Student: How can an antibody grip a largely helical surface where charged and polar side chains sit among hydrophobic ones, given that burying a charge costs it its water? The target is the Na+-translocating membrane potential-generating system MpsC domain-containing protein from Cyanophyceae.

Target: MDSSFPTRGQLERTLSQRIQALYRAQLEHRPSQVFCQMFDEKIAIILEDVVTQPEQLLVESGKEELGEKVREELDQALQPQLKDLIEEIVGVEVLDILSNTKIETGRTATVAILASPPSVRNS

Starting antibody Fv: VH: QVELVQSGAEVKKPGESLKISCKGSGYDPDLYSIGWVRQAPGKGLEWMGIIDLRDGDTRYSPSFQGQVTISADKSISTAYLQWSSLKASDTAMYYCATLHVLAKKLDYWGQGTLVTVSS VL: DIALTQPASVSGSPGQSITISCTGTSSDIFSKLKISWYQQHPGKAPKLMIYDDSKRPSGVSNRFSGSKSGNTASLTISGLQAEDEADYYCSSHEIINDEAVFGGGTKLTVL

Predicted structure:
């Protein structure tokens, strides 16, 4: 029962590893870091260095608005897979994903809202 | 082309130490970890543990926790399995394999390292 | 904490279909596991045949199929051929702690 549940840290590490792999697999570009922190029924997810080569080329060519639109569409396209991945790891339904990316700094901030706090073992 | 090449067969005495290696090439370390699997003569496969080459995170099967050390040298894409004091019951074939981080499958396998421990 | 039980042996004739079972101890735990199947010929390393319960890697014949229901996973081999004679292992991976278990193995004999 309680001894069979993962710790919060195990869940956070698994989330970070598998989200990083998801982005690498889908966009052929690895974020340099993925930091995950769980609190209550929420997960904060910060990604570093998320800008892909095509996006960077658009921005460097003076097409910043198009680069931002491309990033927005990429983030939206990934959300179903991100939702499924989070649900698989934490064992509860994801109700909402709120996300924003600053292409200038290459950071994505995402908050996942869960139906309930995940079951964890106290360390 | 993914390839895992393991170190050669070993003949050892009880109480001796041993470190065997698994050198990988052609796979994306962002998507794969390295796992170790034991097979005693005439027996089935046993999961030993896994290492993530990117950060050295290591997880052991409960049966092998404290019995072996799994380590890696990222700079040469090599994982290691190490015993500080071998027992006769450590006689087995040892395989390394890639574990896909997302699909949790053992895609590519090394050729195996036969370890024989006898007096 | 999961044990996987396989029959020790199964047999079939060329052209027939056979099924190898892999049974867990609890369906609540088993339903959350990813089941893979490995083929091992004598003296060779195992080869992945099925992963994620039912998916087939590139290069594996469509004669091999996998399924999972309740606390049992099944590997089905249709159109049985002589080269299918081997040992077959199911395996599970718990996705958080990467704890894995292999079944005891099933020797397939083609008569």
């Amino acid at each position: 029962m309680d001894s069979s549940f993962p710790t919060r840290g195990q869940l956070e590490r698994t989330l970070s590893q598998r989200i990083q792999a998801l982005y690498r697999a889908q966009l052929e570009h690895r974020p340099s870091q993925v930091f995950c922190q769980m609190f209550d029924e929420k997960i904060a997810i910060i990604l570093e260095d998320v800008v892909t080569q095509p996006e960077q080329l658009l921005v460097e060519s003076g097409k910043e608005e198009l680069g931002e639109k491309v990033r927005e569409e990429l983030d939206q396209a990934l959300q179903p897979q991100l939702k499924d991945l989070i649900e698989e790891i934490v064992g509860v339904e994801v109700l909402d994903i709120l996300s924003n990316t600053k292409i200038e700094t290459g950071r994505t901030a995402t908050v996942a809202i869960l139906a309930s706090p995940p079951s964890v073992r106290n360390s | 082309q993914v390839e895992l090449v393991q170190s050669g067969a070993e003949v050892k005495k009880p109480g001796e130490s041993l470190k065997i290696s698994c050198k990988g090439s052609g796979y994306d370390p962002d998507l794969y970890s390295i796992g170790w699997v034991r097979q005693a003569p005439g027996k089935g496969l046993e999961w030993m543990g896994i290492i993530d080459l990117r950060d050295g995170d290591t997880r052991y099967s409960p049966s092998f926790q404290g019995q072996v050390t799994i380590s890696a040298d990222k700079s040469i894409s090599t994982a290691y399995l190490q015993w500080s004091s071998l027992k006769a019951s450590d006689t087995a074939m040892y395989y390394c394999a890639t574990l896909h981080v997302l699909a949790k499958k053992l895609d590519y396998w090394g050729q195996g390292t036969l370890v024989t421990v006898s007096s | 904490d999961i044990a996987l039980t396989q029959p020790a042996s199964v047999s079939g004739s060329p052209g027939q279909s056979i099924t190898i079972s892999c049974t867990g101890t609890s369906s609540d735990i088993f339903s959350k596991l990813k089941i893979s199947w490995y083929q091992q010929h004598p003296g060779k390393a195992p080869k992945l045949m099925i992963y994620d319960d039912s998916k087939r890697p590139s290069g594996v014949s469509n004669r091999f199929s996998g399924s999972k229901s309740g606390n049992t996973a099944s590997l089905t081999i249709s159109g049985l051929q002589a080269e299918d004679e081997a040992d077959y292992y199911c395996s599970s991976h718990e996705i958080i702690n990467d704890e894995a278990v292999f079944g005891g193995g099933t020797k397939l004999t083609v008569l």

Tutor: All structures and outcomes here are computed, and only experiments could confirm them. HC and LC mark the antibody's heavy and light chains, each numbered sequentially rather than by an antibody scheme. Every variant is compared with the template, the best design so far.

Student: What does HC Asp52→Lys do?

Tutor: This CDR-H2 aspartate hydrogen-bonds to target Gln17. Predicted affinity falls sharply with lysine, and no reliable pose emerges. Lysine cannot accept a hydrogen bond, and nearby target Arg13 may repel it.

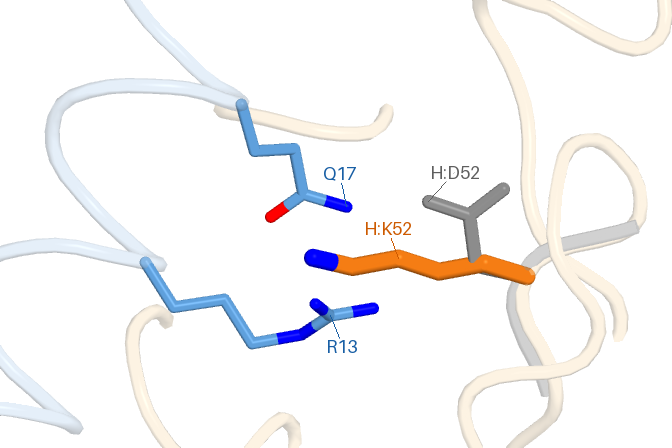
HC Asp52→Lys is laid onto the template's pose, with the old side chain gray, the new one orange, and target Arg13 and Gln17 blue. The close-ups each come from a single predicted structure, whose polar contacts are dashed; the description keeps to bonds found in a majority of the models.

Student: And HC Lys104→Leu?

Tutor: The CDR-H3 lysine only grazes target Arg18. The variant comes out ahead in the prediction and becomes the template. Leucine makes equally little contact, and some interactions elsewhere disappear, so the benefit may come from removing a positive charge beside the arginine.

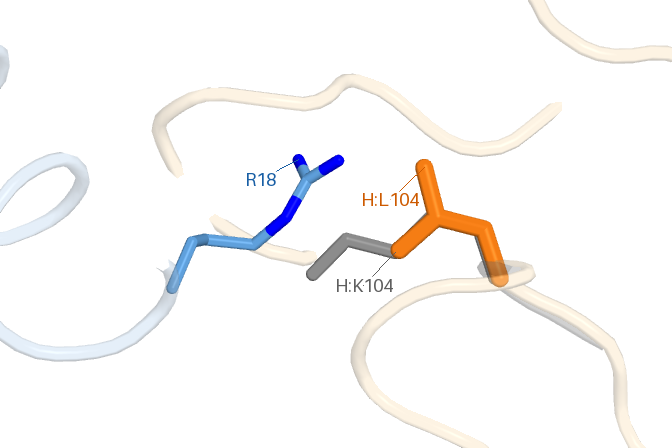
HC Lys104→Leu is shown with target Arg18.

Student: What about HC Asp28→Gln?

Tutor: This CDR-H1 aspartate forms a salt bridge with target Arg24. Computed binding goes down steeply, and the antibody cannot be placed with confidence. Glutamine is polar but neutral, which suggests that the charge matters.

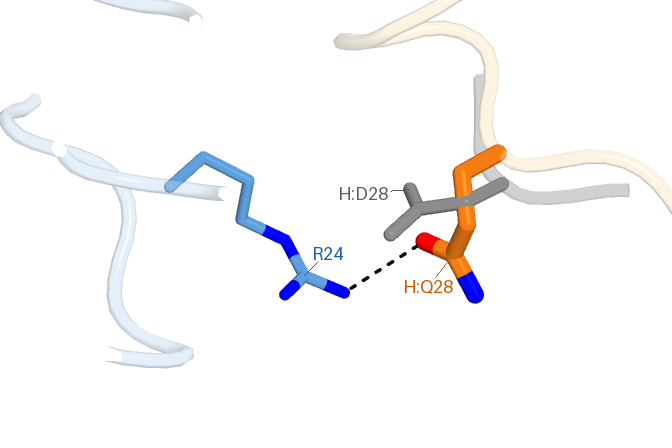
HC Asp28→Gln is shown with target Arg24.

Student: How does LC Ile95→Val fare?

Tutor: The CDR-L3 isoleucine rests against target Arg18 and Glu88. The variant comes out behind in the prediction. Valine touches target Glu88 and Ile89 and makes a backbone hydrogen bond to Arg18. However, HC Asp57 loses its salt bridge to target Arg13, and LC Asn97 its hydrogen bond to target Gln10. Those losses, with reduced packing on Arg18, may outweigh the gains.

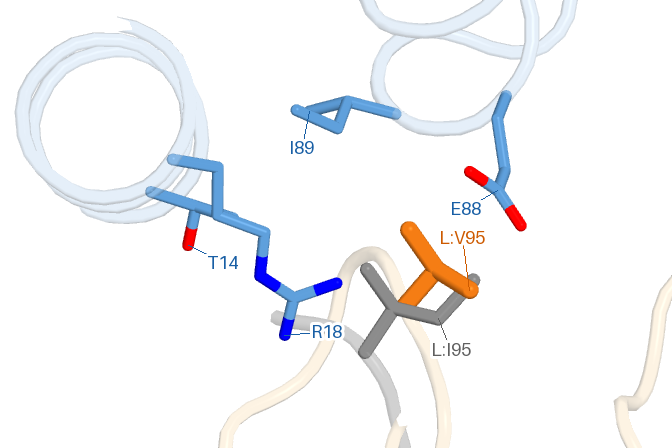
LC Ile95→Val appears with target Thr14, Arg18, Glu88 and Ile89.

Student: What happens with HC Arg59→Trp?

Tutor: This CDR-H2 arginine hydrogen-bonds to target Gln17, while lying near the like charge of target Arg13. Predicted affinity falls a long way, leaving no dependable pose. Perhaps the rigid ring cannot fit where a flexible polar chain does.

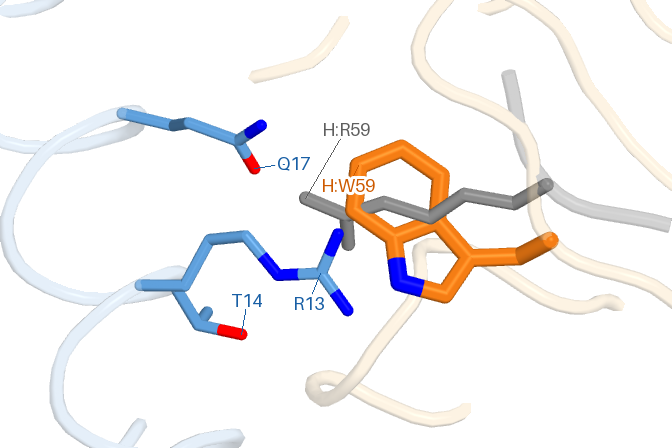
HC Arg59→Trp appears with target Arg13, Thr14 and Gln17.

Student: And HC Asp57→Glu?

Tutor: The CDR-H2 aspartate pairs with target Arg13 and hydrogen-bonds to target Gln17. Computed binding is essentially unchanged, so the template stays. Glutamate keeps both interactions, suggesting that either length of acid serves.

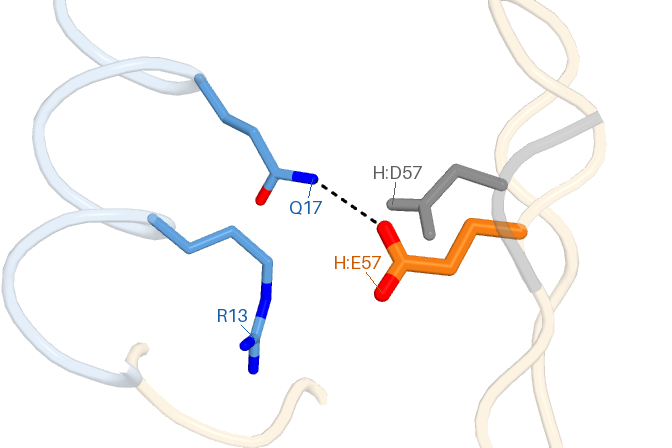
HC Asp57→Glu is drawn with target Arg13 and Gln17.

Student: What does LC Ile96→Val do?

Tutor: This CDR-L3 isoleucine lies against target Pro6, Gln10, Leu11 and Thr14, with a backbone hydrogen bond to Thr14. Predicted affinity rises, and the mutation is kept. Valine retains that bond and contacts target Pro6, Leu11 and Ile89. The smaller branched side chain may settle better into this hydrophobic patch.

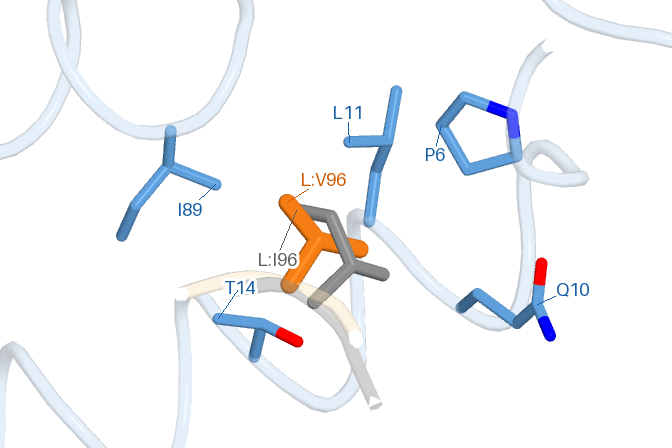
LC Ile96→Val is shown with target Pro6, Gln10, Leu11, Thr14 and Ile89.

Student: How about HC Asp28→Trp?

Tutor: The aspartate still pairs with target Arg24. This variant comes out far behind in the prediction, without a trustworthy pose. Glutamine and tryptophan differ greatly in size, so the missing negative charge is the likeliest shared cause.

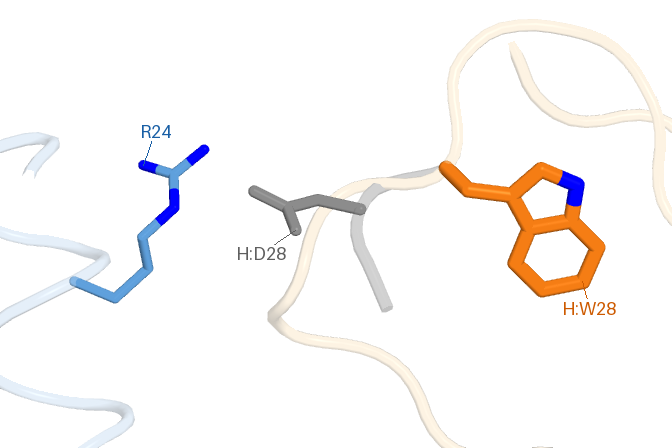
HC Asp28→Trp is laid onto the template's pose, with target Arg24.

Student: And LC Ile29→Val?

Tutor: This CDR-L1 isoleucine has no lasting contact with the target. Computed binding goes down. Valine has none either, so the contacts do not explain the result.

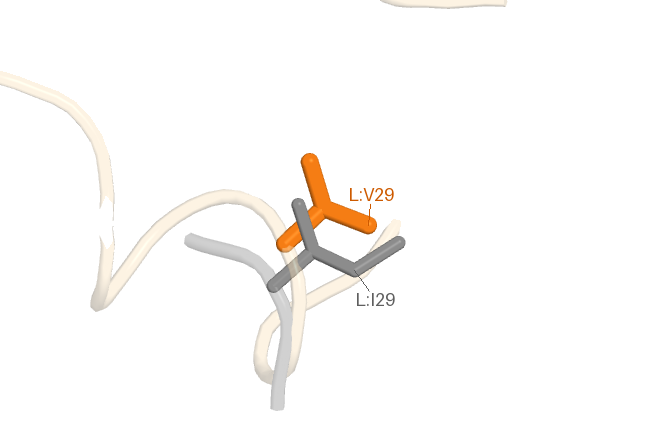
LC Ile29→Val is shown with no target residue near enough to draw.

Student: What about LC His93→Tyr?

Tutor: The CDR-L3 histidine does not consistently reach the target. Computed binding goes up, and tyrosine joins the template. It brushes target Arg18, while HC Arg59 gains packing against target Arg13. LC Ile95 loses contact with target Glu88, and LC Val96 its bond to target Thr14. These mixed changes offer no clear explanation.

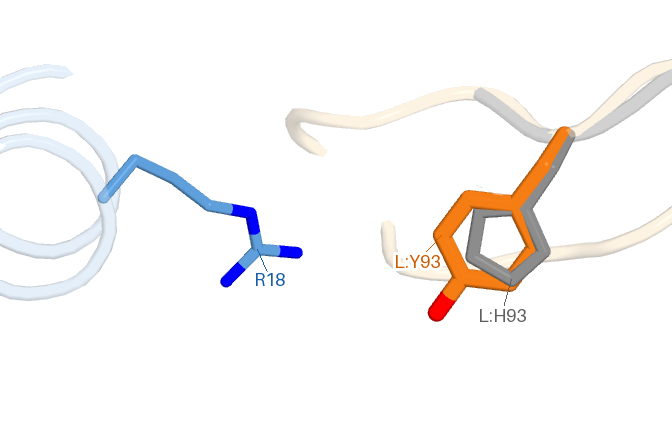
LC His93→Tyr appears with target Arg18.

Student: How does LC Asn97→Ser fare?

Tutor: By now this CDR-L3 asparagine only skims target Gln10. The variant comes out ahead in the prediction and is carried forward. Serine makes no persistent contact, but LC Ile95 again meets target Glu88, so the effect may act through the loop's shape.

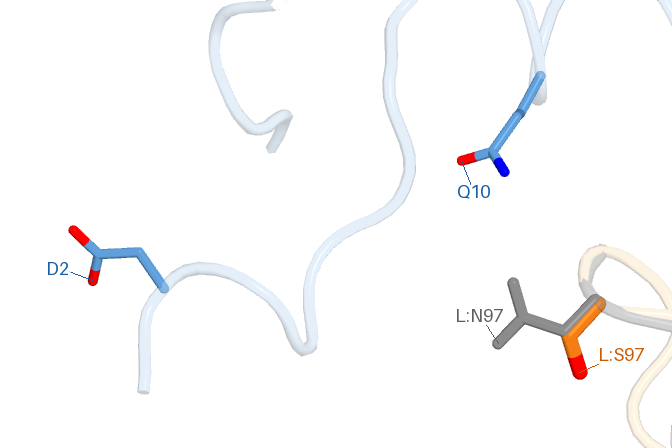
LC Asn97→Ser is drawn with target Asp2 and Gln10.

Student: And HC Ser33→Trp?

Tutor: This CDR-H1 serine has no regular partner on the target. Predicted affinity rises, and the template takes the tryptophan. Its ring lies against target Gln17 and Arg18, and HC Arg54 regains a hydrogen bond to target Gln20. The ring probably fills unused space, and aromatic faces generally suit arginine.

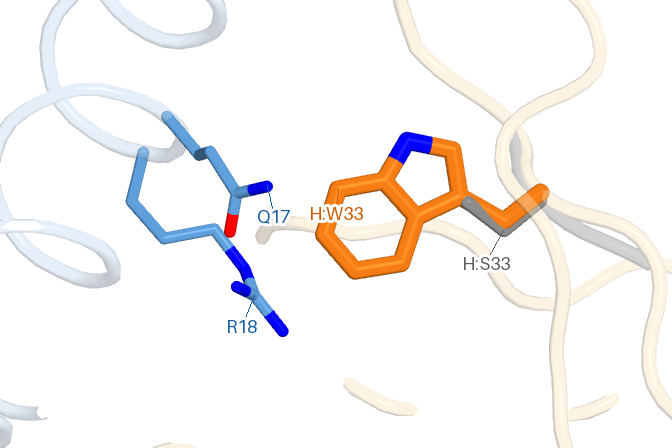
HC Ser33→Trp is shown with target Gln17 and Arg18.

Student: What does HC Leu99→Pro do?

Tutor: The CDR-H3 leucine makes no sustained target contact. Computed binding goes down sharply. Proline makes none either, so contacts give no answer, though its constrained backbone may distort the loop.

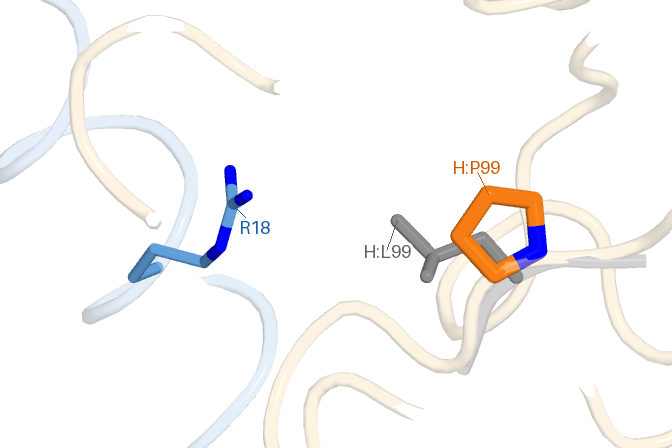
HC Leu99→Pro appears with target Arg18.

Student: What about LC Asp98→Arg?

Tutor: In the template, this CDR-L3 aspartate forms a salt bridge with target Arg18. Predicted affinity falls steeply. The new arginine scarcely reaches target Thr14, and the antibody shifts. HC Asp55 gains a salt bridge to target Arg13, but HC Asp30 loses its own to target Arg24. Repulsion from Arg18 plausibly drives the move.

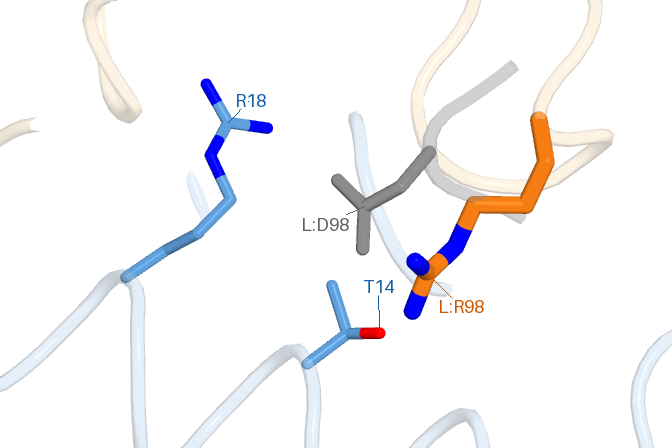
LC Asp98→Arg is drawn with target Thr14 and Arg18.

Student: And LC Asp98→Tyr?

Tutor: This replaces the same partner of target Arg18. The variant comes out far behind in the prediction. Tyrosine hydrogen-bonds to target Gln17 and leans on Arg18, while HC Trp33 loses its contact with that arginine. Both replacements remove the salt bridge, and new contacts apparently cannot make up for it.

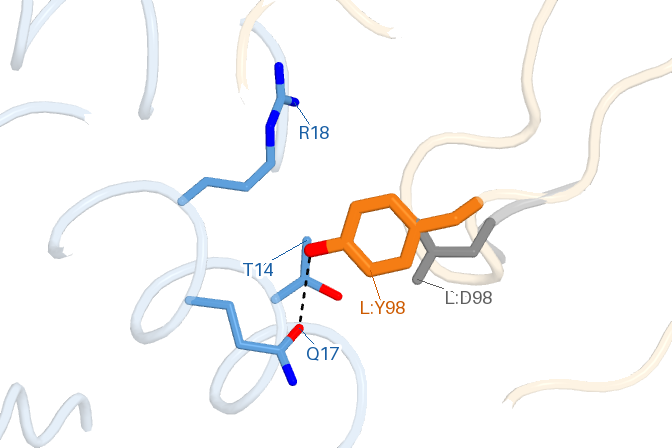
LC Asp98→Tyr is shown with target Thr14, Gln17 and Arg18.

Student: Which design ranks highest overall?

Tutor: The one carrying HC Ser33→Trp + HC Lys104→Leu + LC His93→Tyr + LC Ile96→Val + LC Asn97→Ser. It comes out far ahead of the start in the prediction, with a confidently modelled interface.

Its sequence: VH: QVELVQSGAEVKKPGESLKISCKGSGYDPDLYWIGWVRQAPGKGLEWMGIIDLRDGDTRYSPSFQGQVTISADKSISTAYLQWSSLKASDTAMYYCATLHVLALKLDYWGQGTLVTVSS VL: DIALTQPASVSGSPGQSITISCTGTSSDIFSKLKISWYQQHPGKAPKLMIYDDSKRPSGVSNRFSGSKSGNTASLTISGLQAEDEADYYCSSYEIVSDEAVFGGGTKLTVL

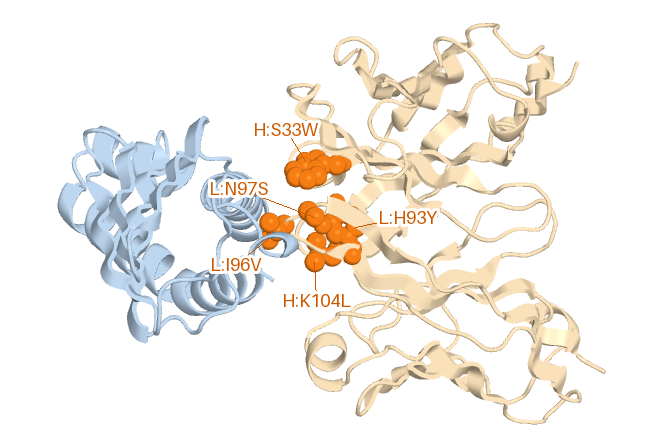
The whole final complex shows the target in pale blue and the antibody in pale orange, with side chains that differ from the start as orange spheres.

Student: So what does this target want from a binder?

Tutor: The predictions favor acids facing its arginines: HC Asp28 at target Arg24, LC Asp98 at target Arg18, and HC Asp57, or glutamate there, at target Arg13. HC Asp30 also pairs with target Arg24 and Arg30, and LC Lys34 with target Glu88, although no variant tests those pairs.

Among these charges, the predictions favor fitted hydrophobic packing: a broad aromatic at HC Trp33, isoleucine at LC 95 and the smaller valine at LC 96. HC Leu31, Val101 and Leu102 cover the target helix from Arg18 to Ala25. At positions with little direct contact, HC Leu104, LC Tyr93 and LC Ser97 are preferred.

They disfavor removing the acids at HC 28 or LC 98, placing lysine at HC 52 or tryptophan at HC 59, introducing proline at HC 99, and shortening LC Ile29 or LC Ile95.